# Shaping a minibinder against a DUF3806 protein

The target was a DUF3806 domain-containing protein from the PVC group of bacteria. Its site combined an exposed strand near the N-terminus with a second strand and neighboring helices farther along the chain.

Target sequence: MNTPEQEPEELVVETAEGTVFSHTTEVEDFPQKVIPVNSAESVQFQSWEQNASEFLTAYAEPQSKNELIQYDEAFKAWQVSPVKQHSAQDVINLLGAYLGQRMVRDFDMEWVMVTDQYGQDYAVRHKSSELMTFPFSSVMKRIEDNEHEFIHGVYHVLKHELENGEFKQRTNSEQGGPPIP

Starting binder, 74 residues: MAEPPKHAKLRIERLILEPNGRYRAEAEIDIDGRRHYVGVRLKSKGNYERAVELAKELAYEEYRADFVDLQFPV

Backbone model:
């Protein structure tokens, strides 16, 4: 009896560089709704970014001259500290805003609120493409999973893709692809 | 006639540098009404960019995408 399979499809591929595995499900189409943040939100994110330097000072004497690595070191120190001076929400706000504001300045991106099947979350989106990232959720996920050493990496993957990637053209109200300098 | 182009939505959900120095990515590839949850784990040499490139290669080669729309909810 052959009926539509409900079991997930699985795939394991060995390559010279590593292992890829996957697990497949059906998905409903739920278009993302993307709205620019308002001025009050923008001011709040800028305030959190400005206050993030105090987090850096509180948790590590940085040895690196790379500020992204300094924040990775401070985040690790905060996670392992037996006495935490900042709540998890404080860390999400400060480091998420730092990372997002860095991307806004460095990569011609803007803050947006995104609504989709997973709920609402703030993101930074490239002004001329569909590329976006969710800096607050990125920090939150690492707190939940007790992981660290991601801030430098996330920044540089995005930089690499903006410099070298191909981009879907956005609609008439949005420009597609990177602008030509 | 040629088949119509296929767009995949590729979301890089997580980028991880493990304590042993191995780079790993977790991603979702949405194409043809299906979602593929993908893990990529590099053996030794590499970086986050190579882990992302392997996920893109999977979309192109295994799932027959012609284009990939990237998001980094990492």
């Amino acid at each position: 009896m052959n009926t539509p399979e409900q079991e997930p499809e699985e795939l394991v591929v060995e390559t010279a560089e590593g292992t890829v595995f996957s697990h497949t499900t059906e998905v409903e189409d739920f278009p993302q709704k993307v709205i620019p943040v308002n001025s009050a939100e923008s001011v709040q994110f800028q305030s959190w970014e400005q206050n993030a330097s105090e987090f850096l000072t509180a948790y590590a004497e940085p040895q690196s001259k790379n500020e992204l690595i300094q924040y990775d070191e401070a985040f690790k120190a905060w996670q392992v500290s037996p006495v935490k001076q900042h709540s998890a929400q404080d860390v999400i706000n400060l480091l998420g805003a730092y990372l997002g504001q860095r991307m806004v300045r460095d990569f011609d991106m803007e803050w947006v609120m995104v609504t989709d099947q997973y709920g609402q979350d703030y993101a930074v989106r490239h002004k001329s493409s569909e590329l976006m990232t969710f800096p607050f959720s990125s920090v939150m996920k690492r707190i939940e999973d007790n992981e660290h050493e991601f801030i430098h990496g996330v920044y540089h993957v995005l930089k690499h893709e903006l410099e070298n990637g191909e981009f879907k053209q956005r609609t008439n109200s949005e420009q597609g692809g990177p602008p030509i300098p | 006639m040629a088949e119509p182009p296929k767009h995949a939505k590729l979301r890089i959900e997580r980028l991880i540098l493990e304590p042993n120095g191995r780079y790993r990515a977790e991603a979702e590839i949405d194409i043809d009404g299906r979602r593929h949850y993908v893990g990529v784990r590099l053996k030794s040499k590499g970086n986050y960019e190579r882990a992302v490139e392997l996920a893109k290669e999977l979309a192109y080669e295994e799932y027959r995408a012609d284009f990939v729309d990237l998001q980094f909810p990492v």

All structures and binding outcomes here were computational estimates, and none was measured.

In the starting model, binder strand 3 and its flanking loops paired with the target backbone from E17 to V27, while strand 4 paired with target M132. Each step made one or more swaps in the parent sequence, meaning the best binder so far.

## Strands 1 and 3

The first step was R14Y+Y37A+L42E+Y48L. Binder R14 had formed salt bridges with target D145 and E147, and Y37 had paired with target H23. L42 had rested on target E17, while Y48 had reached target E149 and G153. The variant ranked worse. It could not be placed reliably on the target; removing the salt bridges may have hurt, but no swap was isolated.

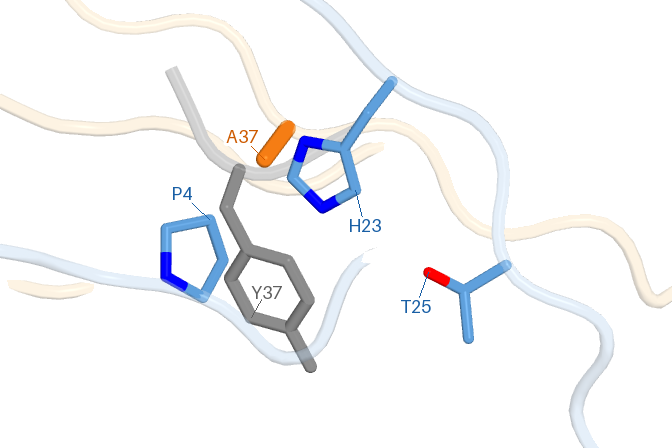
Y37A is shown near target P4, H23 and T25, with the old side chain gray, the new one orange and target residues blue. In every panel, a dashed line is a polar contact in that particular model; the text goes by what most predictions agree on, which may be fewer bonds.

L15T changed a strand 1 leucine whose backbone hydrogen-bonded to target R142. Predicted affinity fell, and the binding mode became uncertain. Threonine retains the backbone groups, so the bulk and hydrophobicity of leucine probably mattered.

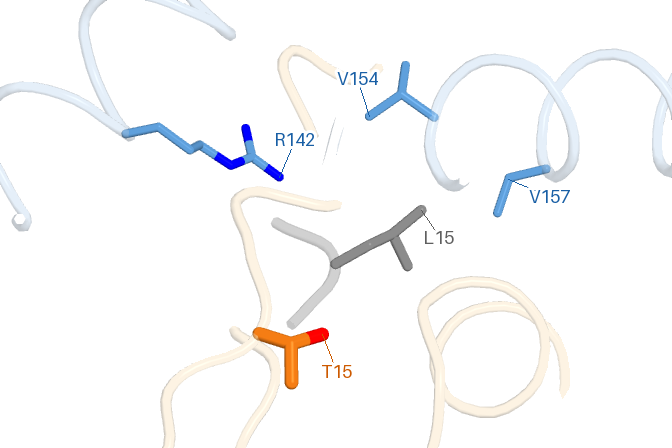
L15T is shown with target R142, V154 and V157.

Y37E replaced the strand 3 tyrosine that both paired with and lay against target H23. Predicted affinity rose sharply, and this variant became the parent sequence. E37 kept the backbone pairing without the packing. Elsewhere, binder L54 met target V20, and binder H7 left target K168. A carboxylate may have suited the polar surroundings of the histidine better than a ring, though no new bond explained the gain.

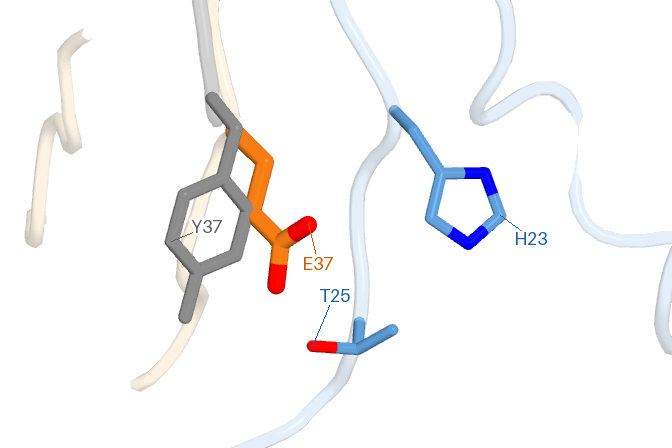
Y37E is shown beside target H23 and T25.

K9T shortened a strand 1 lysine that only grazed target F30 and Q32. The calculation disfavored it. Threonine made no lasting target contact, and binder F72 lost its packing against target L158. Position 9 perhaps needed a long side chain to reach across.

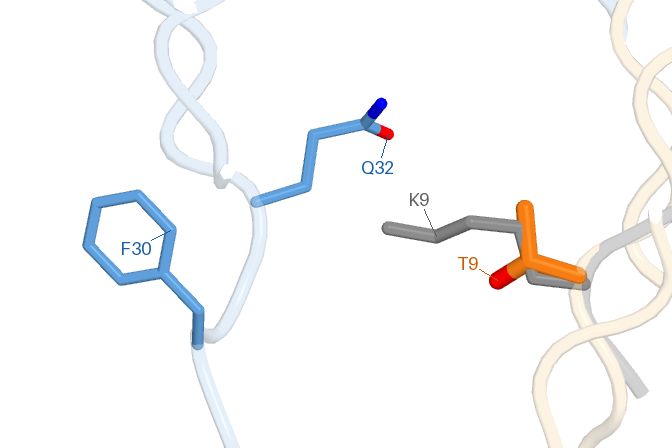
K9T is shown with target F30 and Q32.

## The tail, helix and paired strands

R35N+V52M+L70W+P73T spanned the interface. Binder R35 had paired with target T25 and leaned on V27, while V52, in the helix, had brushed target V157 and E161. L70 had paired with target M132 and touched E161, and P73 had rested on target F134. A large predicted loss followed, with no dependable bound arrangement. Crowding by tryptophan or a looser tail without proline could have contributed.

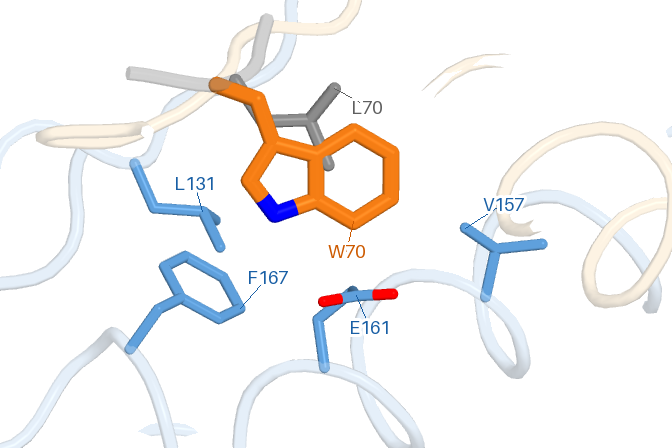
L70W is shown among target L131, V157, E161 and F167.

Next came K9R+G39W+E49H+V74Q. Binder K9 had skimmed target F30 and Q32, and G39 had paired with target F21. E49 had lain against target V157 and H160, and the V74 backbone had bonded to target R142. The calculation strongly favored this set, and all four swaps joined E37 in the parent sequence.

R9 now packed against target Q32, and W39 kept its pairing while covering target F21 and H23. H49 hydrogen-bonded to target H160, and Q74 retained the backbone bond. Binder Y48 traded packing on target G153 for a bond to the V157 backbone, while binder K56 stopped packing against target E161. An indole where glycine had offered no side chain plausibly buried aromatic surface, but the credit belonged to the whole set.

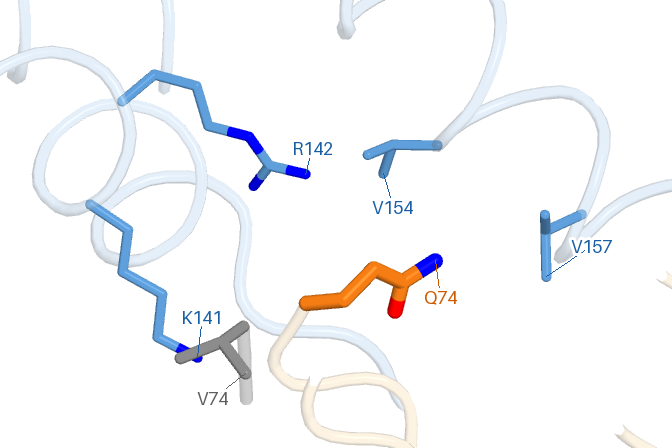
V74Q is shown with target K141, R142, V154 and V157.

R41Y altered a strand 3 residue paired with target T19. Predicted affinity decreased. Tyrosine kept the pairing and reached target F21, but binder Y48 lost its bond to target V157. With W39 already on that phenylalanine, another ring may have had little to add.

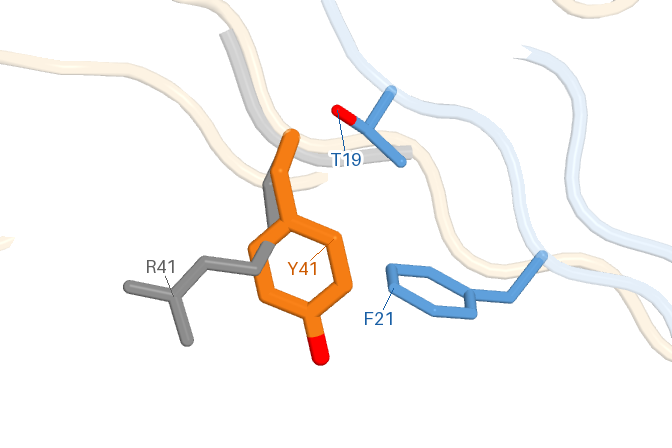
R41Y is shown beside target T19 and F21.

E37A+R50V+E53G+L54F mainly changed the helix. Binder E37 had paired with target H23, R50 had formed a salt bridge with target E17, and E53 had sat near the like-charged target E161. L54 had covered target E17, G18 and V20. The variant ranked far worse. A37 still paired, but V50 scarcely reached target E17, F54 no longer met target G18, and binder H49 lost its hydrogen bond. The missing salt bridge and a helix-loosening glycine may have outweighed any relief of charge repulsion.

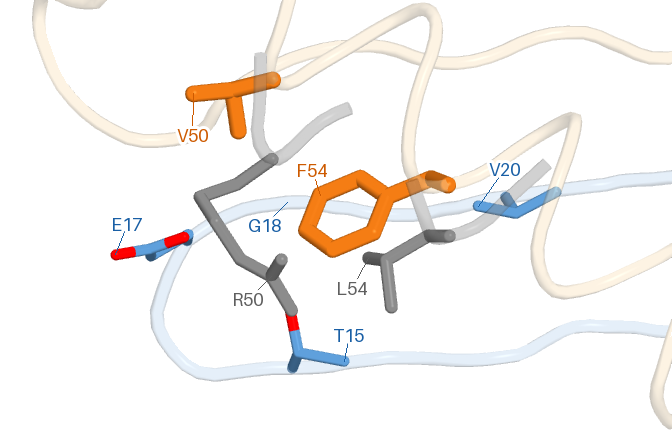
L54F and R50V are shown with target T15, E17, G18 and V20.

## Strand 4 beside target Q32

Q71M replaced a glutamine that hydrogen-bonded to target Q32 and lay against M132. Predicted affinity fell steeply. Methionine touched target M132 and F134 but lacked the hydrogen bond, and binder L15 and F72 lost packing against target V157 and L131, respectively. Added hydrophobic contact apparently could not replace the amide.

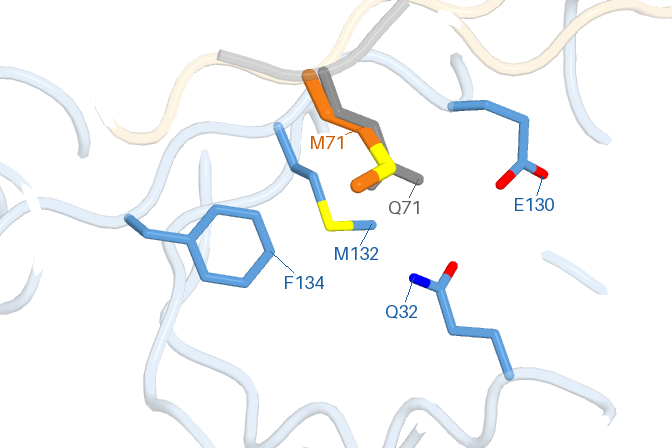
Q71M is shown with target Q32, E130, M132 and F134.

Q71L put a branched side chain in place of the same glutamine. It was strongly disfavored by the calculation. Leucine retained only the packing on target M132, and binder R9 moved from target Q32 to a salt bridge with target D29. Together, the two swaps suggested that position 71 needed to offer target Q32 a polar partner.

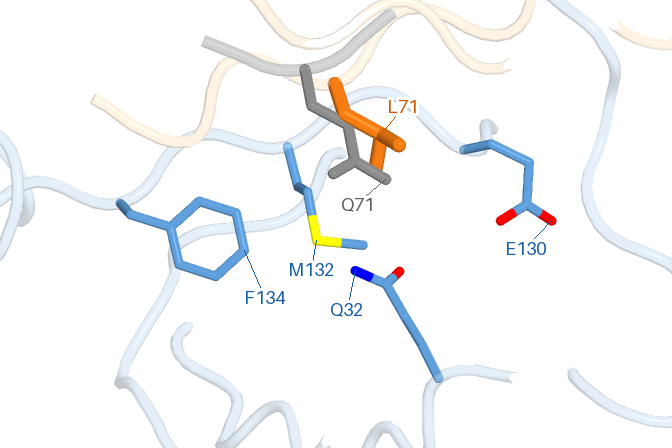
Q71L is shown with target Q32, E130, M132 and F134.

## The loops and the start of the helix

K43M changed a loop lysine that bonded to the backbone of target T15, paired with E17 and lay over E17 and G18. The result was a large predicted loss. Methionine preserved those contacts except the bond to T15, which suggested a role for the lysine's amino group. Binder P73 also lost its backbone bond to target K141.

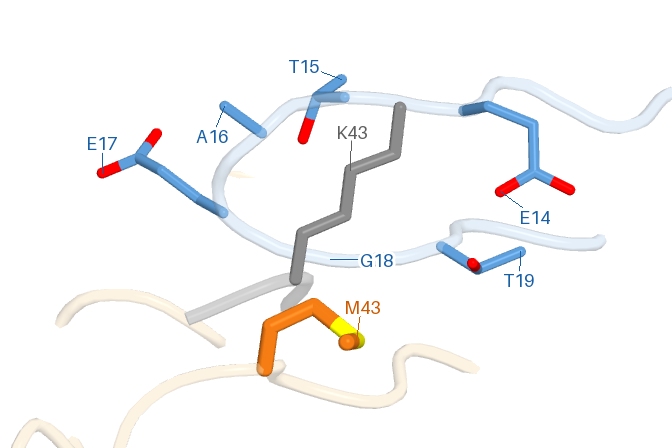
K43M is shown along target residues E14 through T19.

Y48P replaced a helix tyrosine that hydrogen-bonded to the backbone of target H156 and V157 and rested on the latter. Predicted affinity decreased greatly. Proline still touched the valine, but those bonds vanished, as did the bond from binder Q74 to target R142. The missing hydroxyl was a likely cause, and proline may also have distorted the helix.

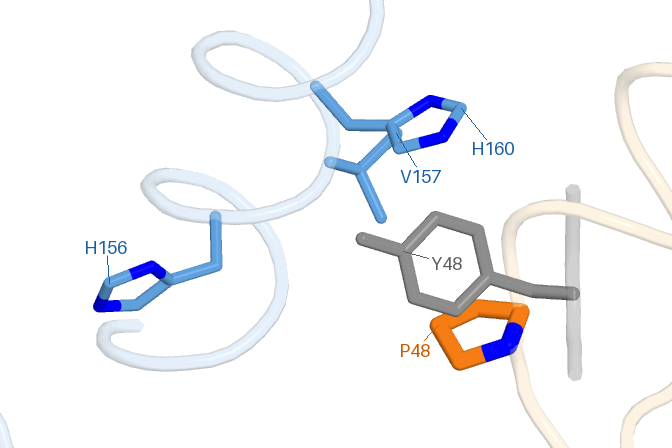
Y48P is shown with target H156, V157 and H160.

D66E lengthened a loop aspartate that had no persistent contact with the target. This step ranked far worse. Glutamate found no partner either, and binder Y48 lost its bond to target V157, as it did in several unrelated variants. The contacts did not explain so large an effect.

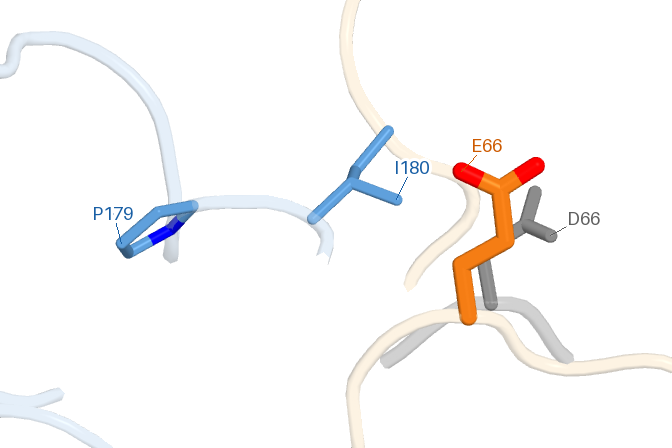
D66E is shown near target P179 and I180.

## Across both strand pairings

In E37N+R41Y+V52K+K56R, the two strand residues had paired with target H23 and T19. Binder V52 had lightly touched target E161, with which K56 formed a salt bridge. Predicted affinity fell sharply, and no convincing complex emerged. R41Y had been unfavorable alone, and removing the charge at 37 may have added to the cost.

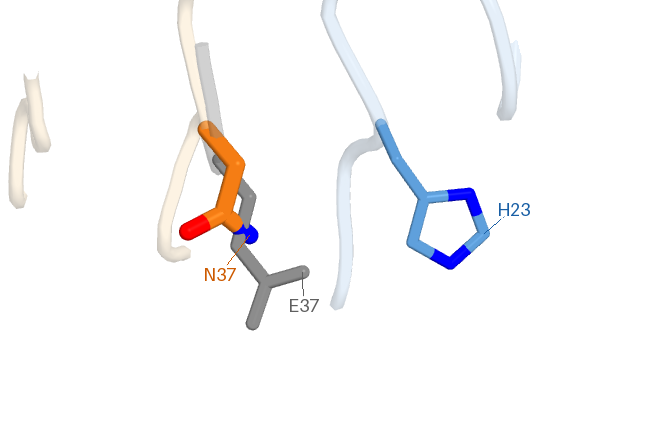
E37N is shown beside target H23, with the variant laid onto the earlier design's pose.

F67Y added a hydroxyl to a strand 4 ring that rested on target K168. It ranked worse. Tyrosine kept that contact, but binder L70 lost its packing against target L131, perhaps because the strand shifted to accommodate the polar group.

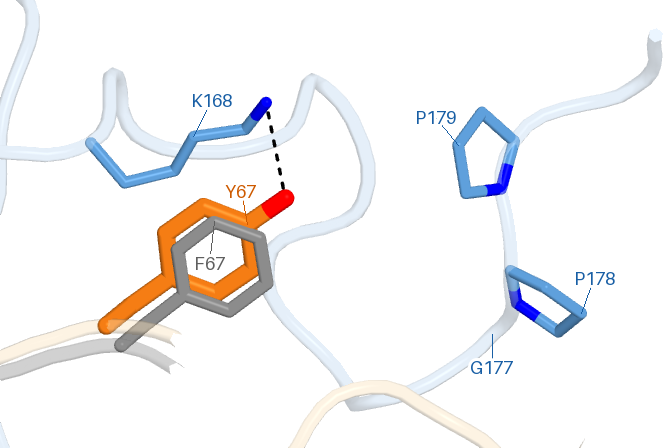
F67Y is shown with target K168, G177, P178 and P179.

Another step combined R14N+G33V+W39M+F72Y. Binder R14 had formed a salt bridge with target E147, G33 had paired with target V27, and W39 had covered target F21 and H23. F72 had bonded to target M132 and T133 while nestling among L131, V157 and E161. The calculation strongly disfavored the variant and left its placement unresolved. A buried hydroxyl at 72, strain at 33, or the loss of ring or charge could each have contributed.

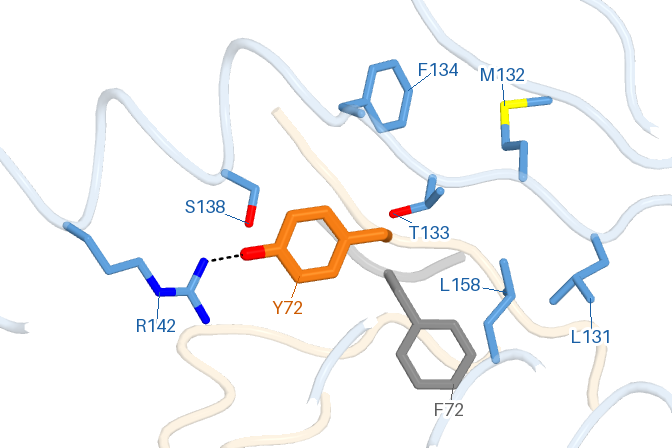
F72Y is shown among target L131, M132, T133, F134, S138, R142 and L158.

In E28M+R50K+E62N+F67H, binder E28 on strand 2 had just grazed target Y118, and R50 had formed the salt bridge with target E17. E62 and F67 had lain against target L11 and K168, respectively. The predicted loss was large. Without a trustworthy model of the complex, poorer packing at 62 and 67 remained only a possibility.

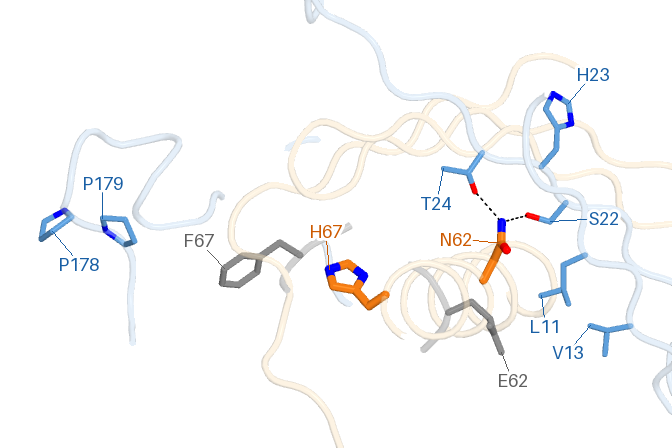
E62N and F67H are shown with target L11, V13, S22, H23, T24, P178 and P179.

E13K+V38Y+L42R+H49T changed the glutamate salt-bridged to target K141 and the histidine bonded to target H160. Binder V38 and L42 had made only glancing contact around target F21 and E17. Predicted affinity decreased steeply, and the binder had no well-defined position. The charge reversal may have repelled target K141, while larger residues at 38 and 42 could have disturbed the binder's fold.

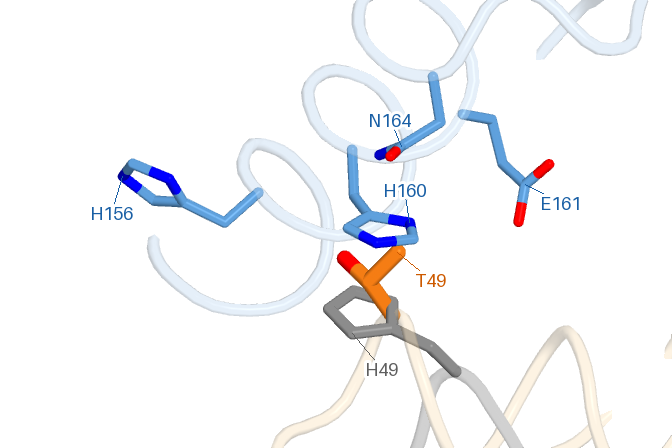
H49T is shown with target H156, H160, E161 and N164, with the variant laid onto the earlier design's pose.

## The whole interface

The best design overall carried K9R+Y37E+G39W+E49H+V74Q. It ranked far better than the start, and its interface was predicted with confidence.

Final sequence: MAEPPKHARLRIERLILEPNGRYRAEAEIDIDGRRHEVWVRLKSKGNYHRAVELAKELAYEEYRADFVDLQFPQ

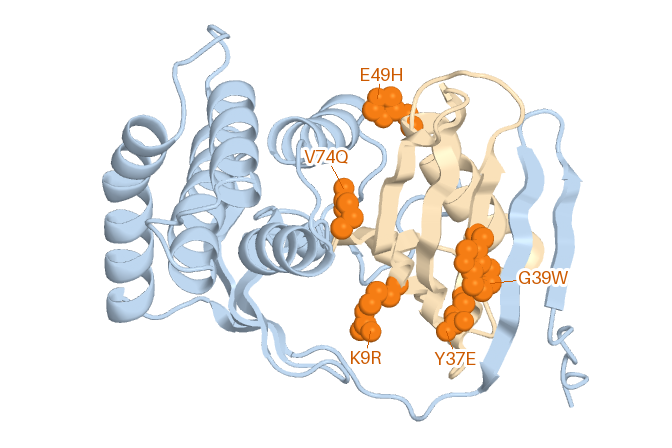
The final complex is shown with the target pale blue, the binder pale orange and side chains that differ from the start as orange spheres.

The predictions favored a binder that paired backbones with the target along strands 3 and 4. Single swaps supported glutamate over tyrosine at binder position 37, and hydrogen-bonding side chains at K43, Y48 and Q71. They also supported leucine at 15, arginine at 41, aspartate at 66, phenylalanine at 67 and a long basic residue at 9.

Combined swaps gave less direct support for aromatic W39 and F72, for H49 facing target H160, and for the salt bridges from binder E13, R14, R50 and K56. The predictions disfavored trading the hydrogen bonds at 43, 48 and 71 for nonpolar contact, and they penalized even conservative swaps at 66 and 67.